A binder for this site on a CRISPR-associated protein from Clostridia had to reconcile several kinds of chemistry: aromatic side chains that favor burial, positively charged arginines, and loops whose polar groups need hydrogen-bond partners. All structures and outcomes here came from computational prediction, and real binding may differ.

The target sequence was: MRQAFLLFSHQLTKSQQDELENKFKVDKIIYLPSDLQSIWSNVPPELPSIKDYLEEIFCWLKEHSKPNDIVLVQGEFGAVFLTANFCIKEGLVPIYSTTRRDVAETILDDETIQTKRNFIHVRFREFEKWD

The starting design, an 80-residue minibinder, was: NGEELEGESDMQRFFRVSMLALQKLEQVAESGNKKLYEEFHQALQKSPSADAQVEYAEEILQAKSEAELEAILKDALENQ

Its helix 1 covered the target's F77, V80 and F81, while helix 2 and the following loop met the target loops around H10, P45 and Q74. Helices 3 and 4 faced the target's R117 and F119. Each mutant was made from the running best, initially this design, and compared with it.

The mutant D10Q, K46Q, E59W was a much poorer predicted binder. D10 in helix 1 and E59 in helix 3 had formed salt bridges with the target's R125 and R117, which gave way to a neutral hydrogen bond and a nonpolar contact, respectively. Q46 in helix 2 gained a bond to the backbone of target S41. The lost charge pairing plausibly outweighed that gain.

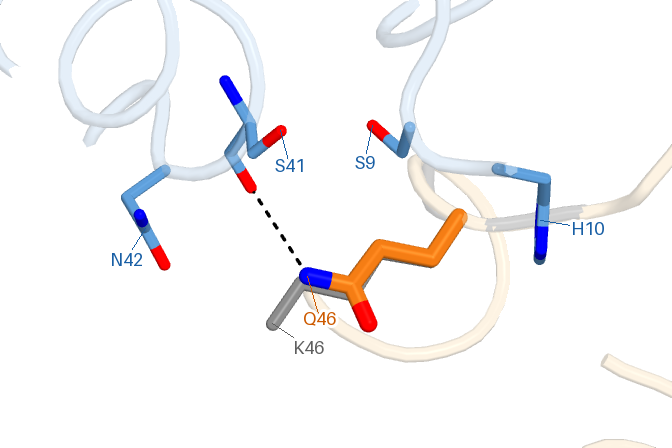
K46Q near target S9, H10, S41 and N42, with the old side chain gray, the new one orange and target residues blue. Throughout, dashed lines are the polar contacts of just the one model drawn; a bond that most other predictions lack is treated as absent in the text.

For K46H, S49Y and A50M, the predicted effect was positive. H46 added a hydrogen bond to the backbone of target S41. In the loop, Y49 gave up serine's bond to target T99 but reached F119. M50, in helix 3, lay against target Y96 and bonded through its backbone to Q74. Fuller coverage may have helped, though no mutation could be credited alone. All three were carried forward.

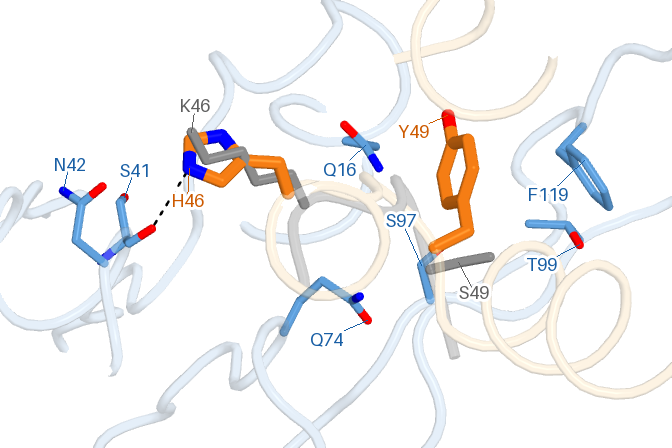
S49Y and K46H with target S41, S97, T99 and F119.

S47L on its own gave a better predicted binder and joined the running best. Both serine and leucine at this loop position bonded to target Q74 through the backbone, so the contacts did not explain the gain.

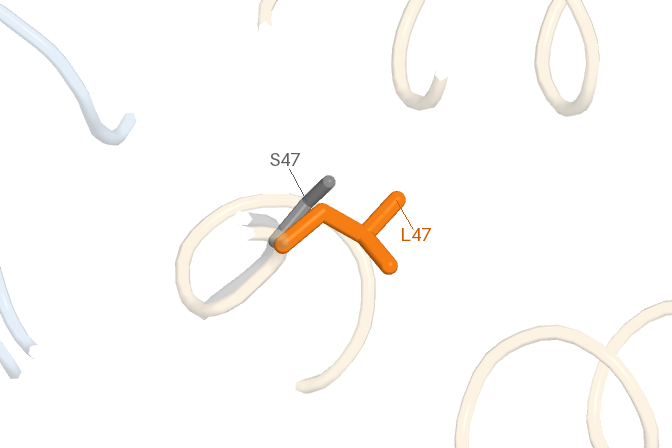
S47L, with no target residue close enough to be drawn.

Combining H41S, Y56F and A71E had a strongly negative predicted effect. H41 in helix 2 had touched target P45 and hydrogen-bonded to E76, whereas the short serine reached only P45. F56 in helix 3 lost tyrosine's contact with target R117, and position 71 stayed off the interface. Either loss could have mattered.

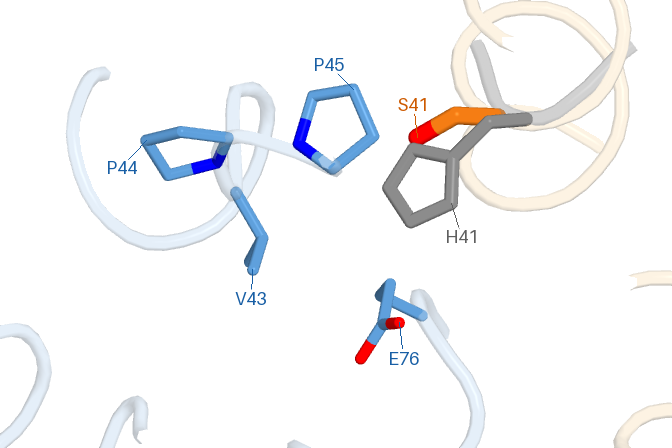
H41S beside target V43, P44, P45 and E76.

L22I, Q53N and E55R made a poorer predicted binder. I22 in helix 1 still met target F77, but the shorter N53 in helix 3 lost a bond to the backbone of target G75. Nearby, E55 had formed salt bridges with target R101 and R117, and arginine put a positive charge beside both, probably replacing attraction with repulsion.

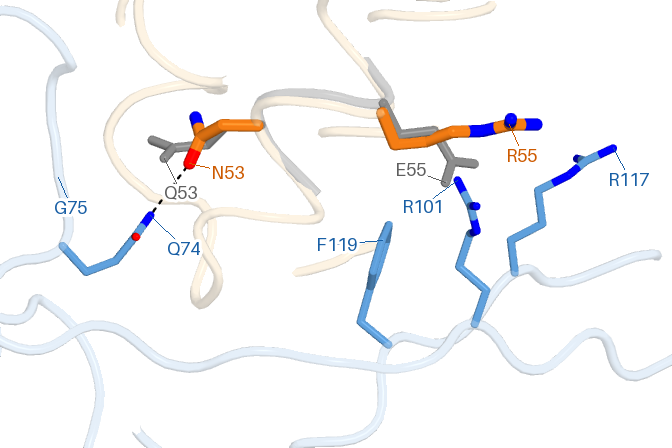
E55R and Q53N with target Q74, G75, R101 and R117.

The predicted effect of F14W, L22W and P48L was large and negative. Both helix 1 tryptophans retained contact with target F77, and W14 also reached F81, but the binder's F15 lost target V80. In the loop, L48 gained a backbone bond to target Q74 while L47 lost its own. Crowding and the removal of a rigid proline were possible causes.

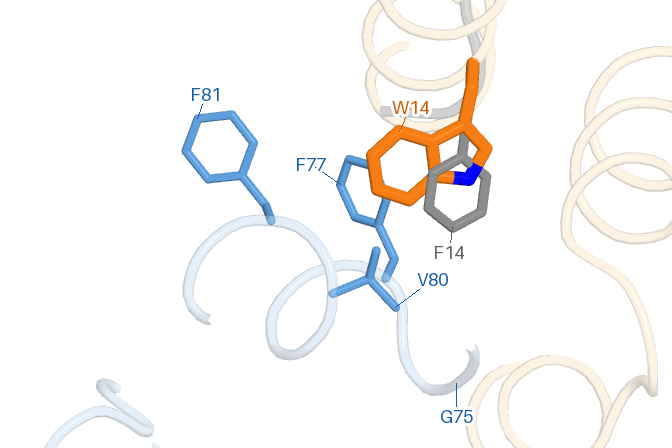
F14W against target F77, V80 and F81.

With P48G, A52V and E55Y, the design became a far poorer predicted binder. G48 bonded to the backbone of target G75 but gave up proline's contacts with F8 and H10. V52 in helix 3 still touched target F119. Y55 hydrogen-bonded to target R117 but could form no salt bridges, so lost charge and a looser loop may both have contributed.

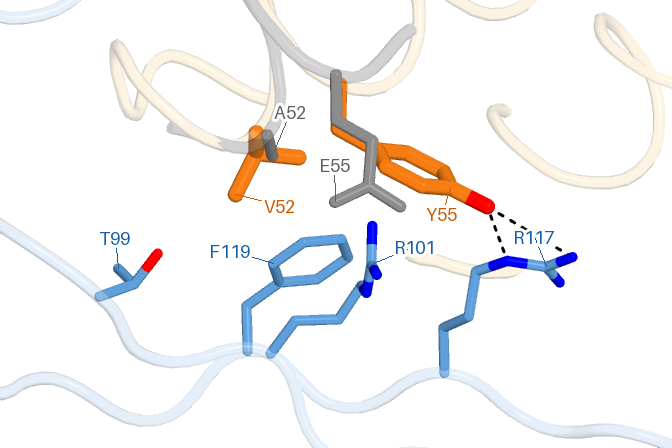
E55Y and A52V near target R101, R117 and F119.

Y49S, D51T and E55Y had a strongly negative predicted effect. S49 regained a bond to target T99 but lost F119, and T51 in helix 3 preserved aspartate's bonds to T99. Y55 kept only target R101, without a salt bridge. The mutant thus shed negative charge near the arginines, a likely cost.

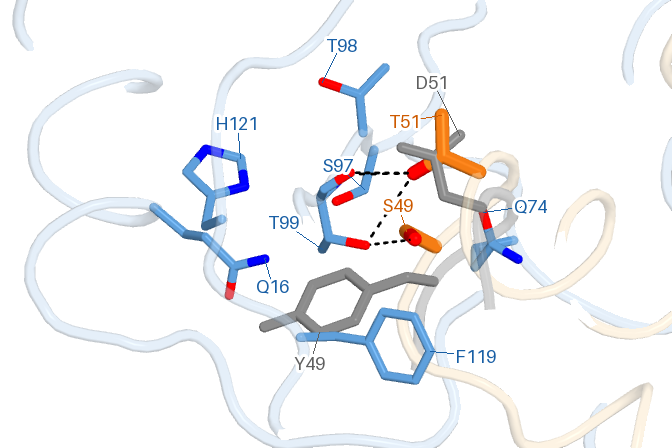
Y49S and D51T with target S97, T98, T99 and F119.

The predicted effect of D75E was essentially neutral, and D75 was retained. Either acid at this helix 4 position formed a salt bridge with target R117, suggesting that chain length mattered little here.

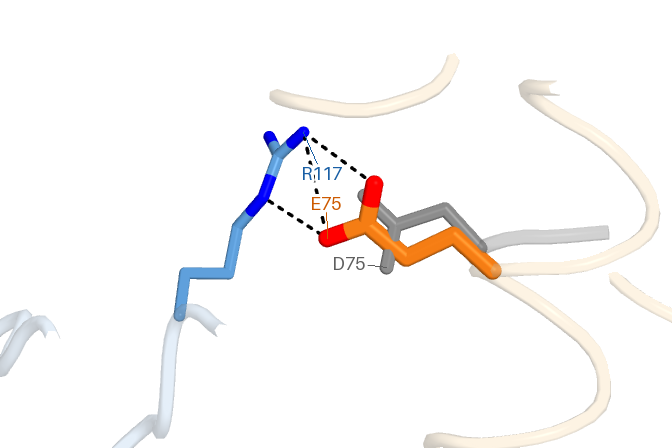
D75E beside target R117.

H46Q, P48T and N79W yielded a poorer predicted binder. Q46 kept histidine's hydrogen bonds but fitted less closely against target S41. T48 added bonds to target H10 and Q74, and W79 in helix 4 added contact with R117 and F119. However, the binder's L47, M50 and Q53 all lost their bonds to target Q74, perhaps because the loop shifted without proline.

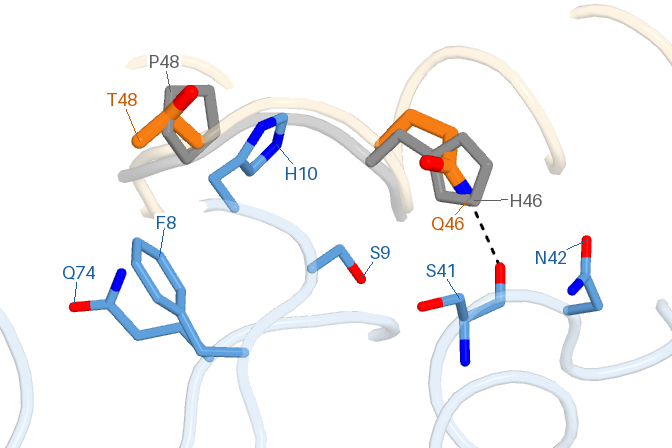
H46Q and P48T near target F8, H10, S41 and Q74.

Introducing S18H, Q42R and Q53S produced a much poorer predicted binder. H18 in helix 1 still touched target F77, but R42 in helix 2 lost glutamine's bond to target N42. S53, apparently too short, reached neither target Q74 nor G75, extending the loss seen with asparagine.

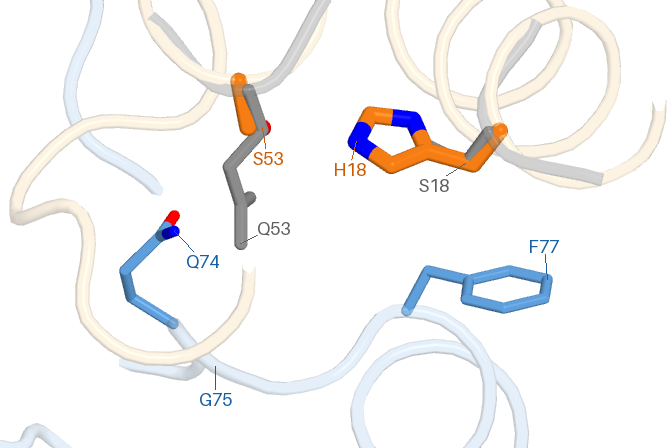
S18H and Q53S with target Q74, G75 and F77.

For H41A, Q45I and M50L, the predicted effect was strongly negative. A41 lost target E76 and only grazed P45. In helix 2, isoleucine could not reproduce the hydrogen bond from Q45 to the backbone of target V43. L50 gained nonpolar contact with target V80 but lost the backbone bond to Q74. The polar anchors were probably worth more than the added contact.

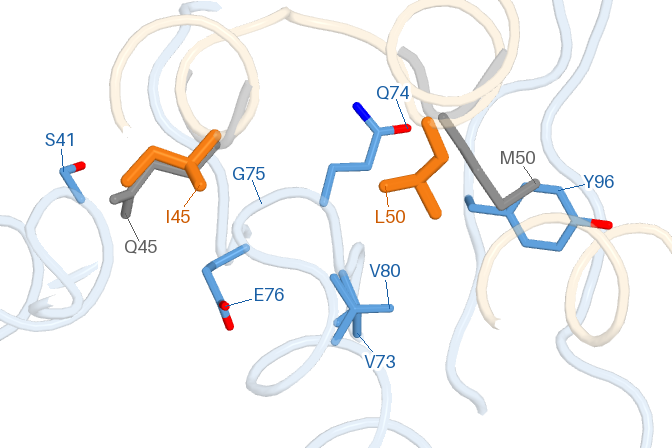
Q45I and M50L near target Q74, E76, V80 and Y96.

E4K, L22A and Q42N gave a better predicted binder, and all were carried forward. Position 4, in a loop, stayed off the interface, A22 still touched target F77, and the binder's new N42 lost the bond to target N42. Meanwhile, the binder's H41 switched its hydrogen bond from target E76 to the V43 backbone, and its Y37 gained one to the backbone of target P45. Helix 2 may have settled more favorably, though the responsible mutation was unclear.

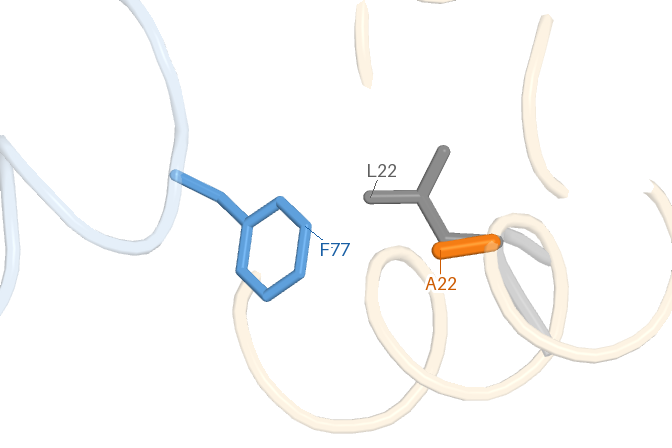
L22A beside target F77.

The mutant H41Y, P48E, E55Y was a far poorer predicted binder. Y41 lost histidine's bond to target V43 and its contact with P44. E48 still touched target F8 and H10, while Y55 again replaced salt bridges with a hydrogen bond to target R117. Weaker polar pairing in both helices offered a plausible explanation.

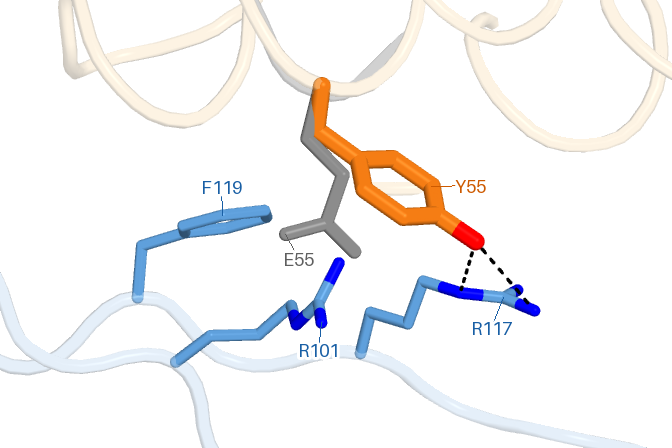
E55Y with target R101, R117 and F119.

H41W, H46Y and E59A had a negative predicted effect. W41 kept the bond to target V43 and reached F77, while Y46 moved its side-chain bond from the backbone of target S41 to that of S9. A59 gave up the salt bridge with target R117, a loss the larger rings may have failed to offset.

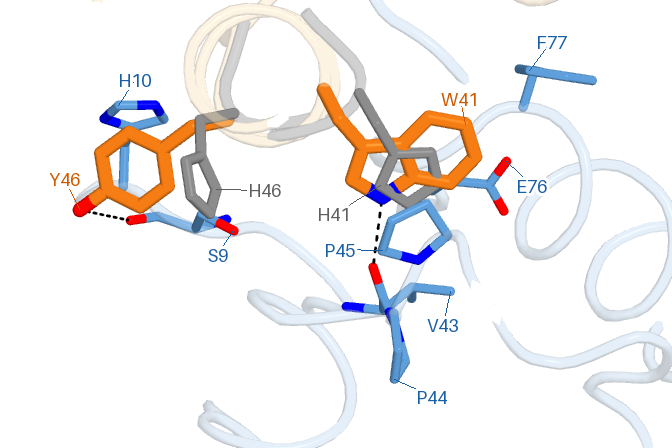
H41W and H46Y near target S9, H10, V43 and F77.

S31Q, Y49N and L77K left predicted binding about the same and were not adopted. Positions 31 and 77, in helices 1 and 4, made no lasting target contact. N49 kept target T99 but lost S97, F119 and H121, while the binder's D51 picked up target F119. The tyrosine ring therefore appeared dispensable here.

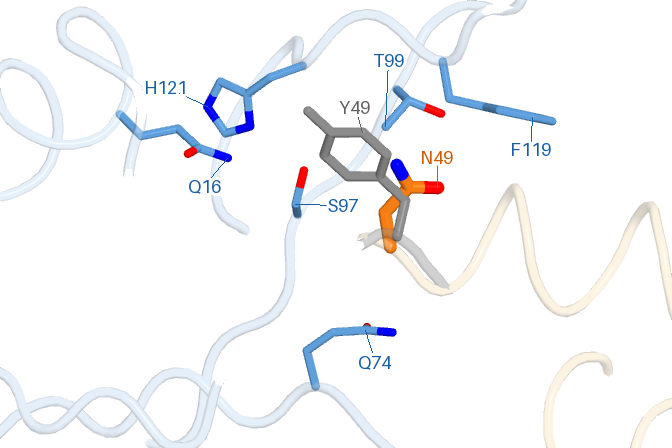
Y49N with target S97, T99, F119 and H121.

The predicted effect of Y49S, E55Y and L61S was large and negative. S49 retained only target T99, and Y55 again lacked salt bridges. Position 61 in helix 3 was off the interface, although serine might have weakened the fold. Since a small residue at 49 had just been tolerated, E55Y was the likelier interface culprit.

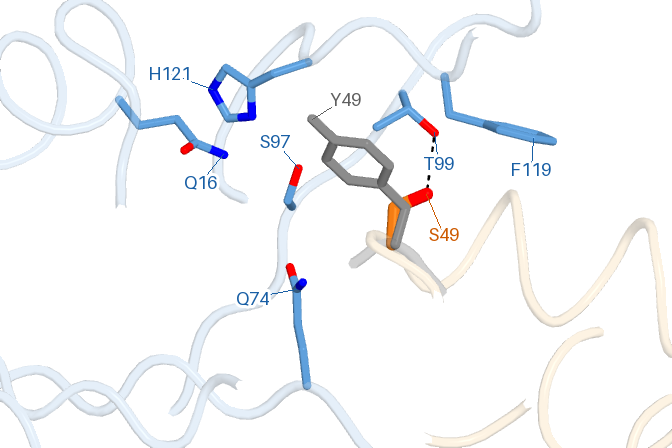
Y49S near target S97, T99, F119 and H121.

M11F, Q12M and F14V, all in helix 1, made a poorer predicted binder. F11 exchanged target Y96 for F81, and M12 still touched target W130. V14 lost phenylalanine's contacts with target F77 and V80, and the binder's F15 lost target V80 and W130. This hydrophobic patch was probably left underfilled.

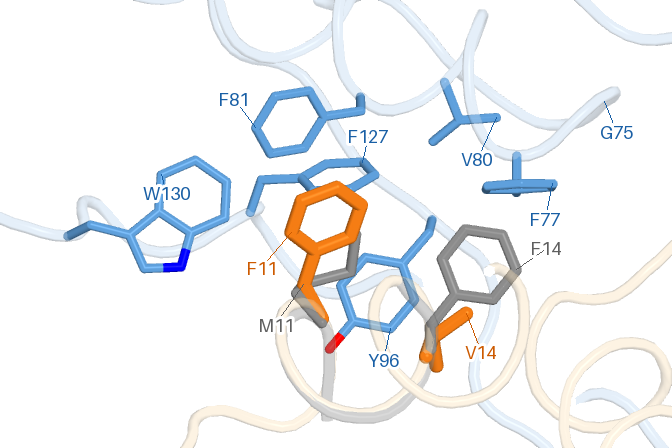
M11F and F14V with target F77, V80, F81, Y96 and F127.

Together, M19Q, H41S and Y56F had a strongly negative predicted effect. The polar Q19 in helix 1 scarcely reached target F77, which methionine had covered. S41 in the binder kept only target P45, and F56 again lost target R117. The recurrence of H41S and Y56F in a large decline implicated that pair without separating them.

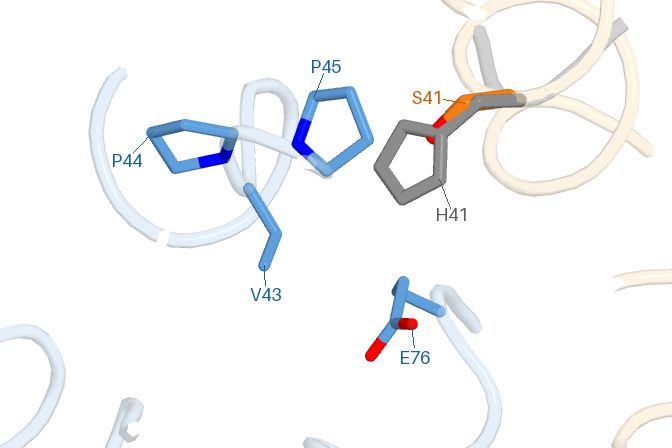
H41S near target V43, P44, P45 and E76.

The overall best design carried E4K, L22A, Q42N, K46H, S47L, S49Y and A50M. It was a far better predicted binder than the start, with a confidently modelled interface.

Its sequence was: NGEKLEGESDMQRFFRVSMLAAQKLEQVAESGNKKLYEEFHNALQHLPYMDAQVEYAEEILQAKSEAELEAILKDALENQ

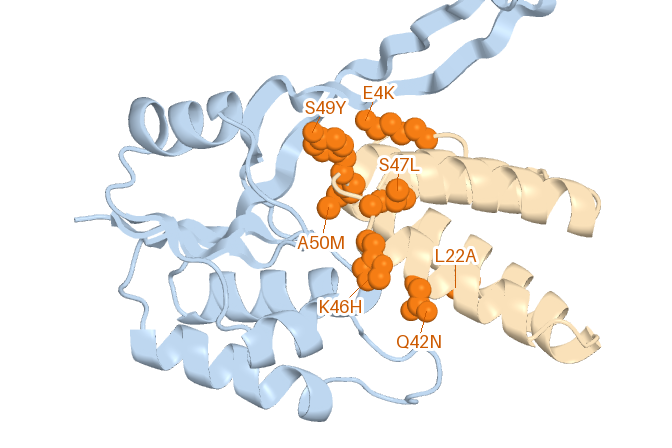
The final complex, with the target pale blue, the binder pale orange and side chains that differ from the start as orange spheres.

The predictions favored a binder with hydrophobic M11, F14, F15 and M19 over the target's aromatic patch, where alanine sufficed at position 22. They favored acids at binder positions 10, 55, 59 and 75, facing target R125, R101 and R117. Along the target's loops, they favored hydrogen bonds from the binder's Y37, H41, Q45, H46 and Q53, together with a turn of L47, P48 and M50 whose backbone engaged target Q74. Binder position 49 accepted tyrosine or asparagine.

The changes to avoid, as predicted, were removing or reversing charge opposite the arginines, replacing the binder's H41 or P48, and shortening its F14 or Q53. Most of these were tested only in combination, so their individual costs remained inferences. Overall, the predictions favored matched charges and intact hydrogen bonds over added bulk.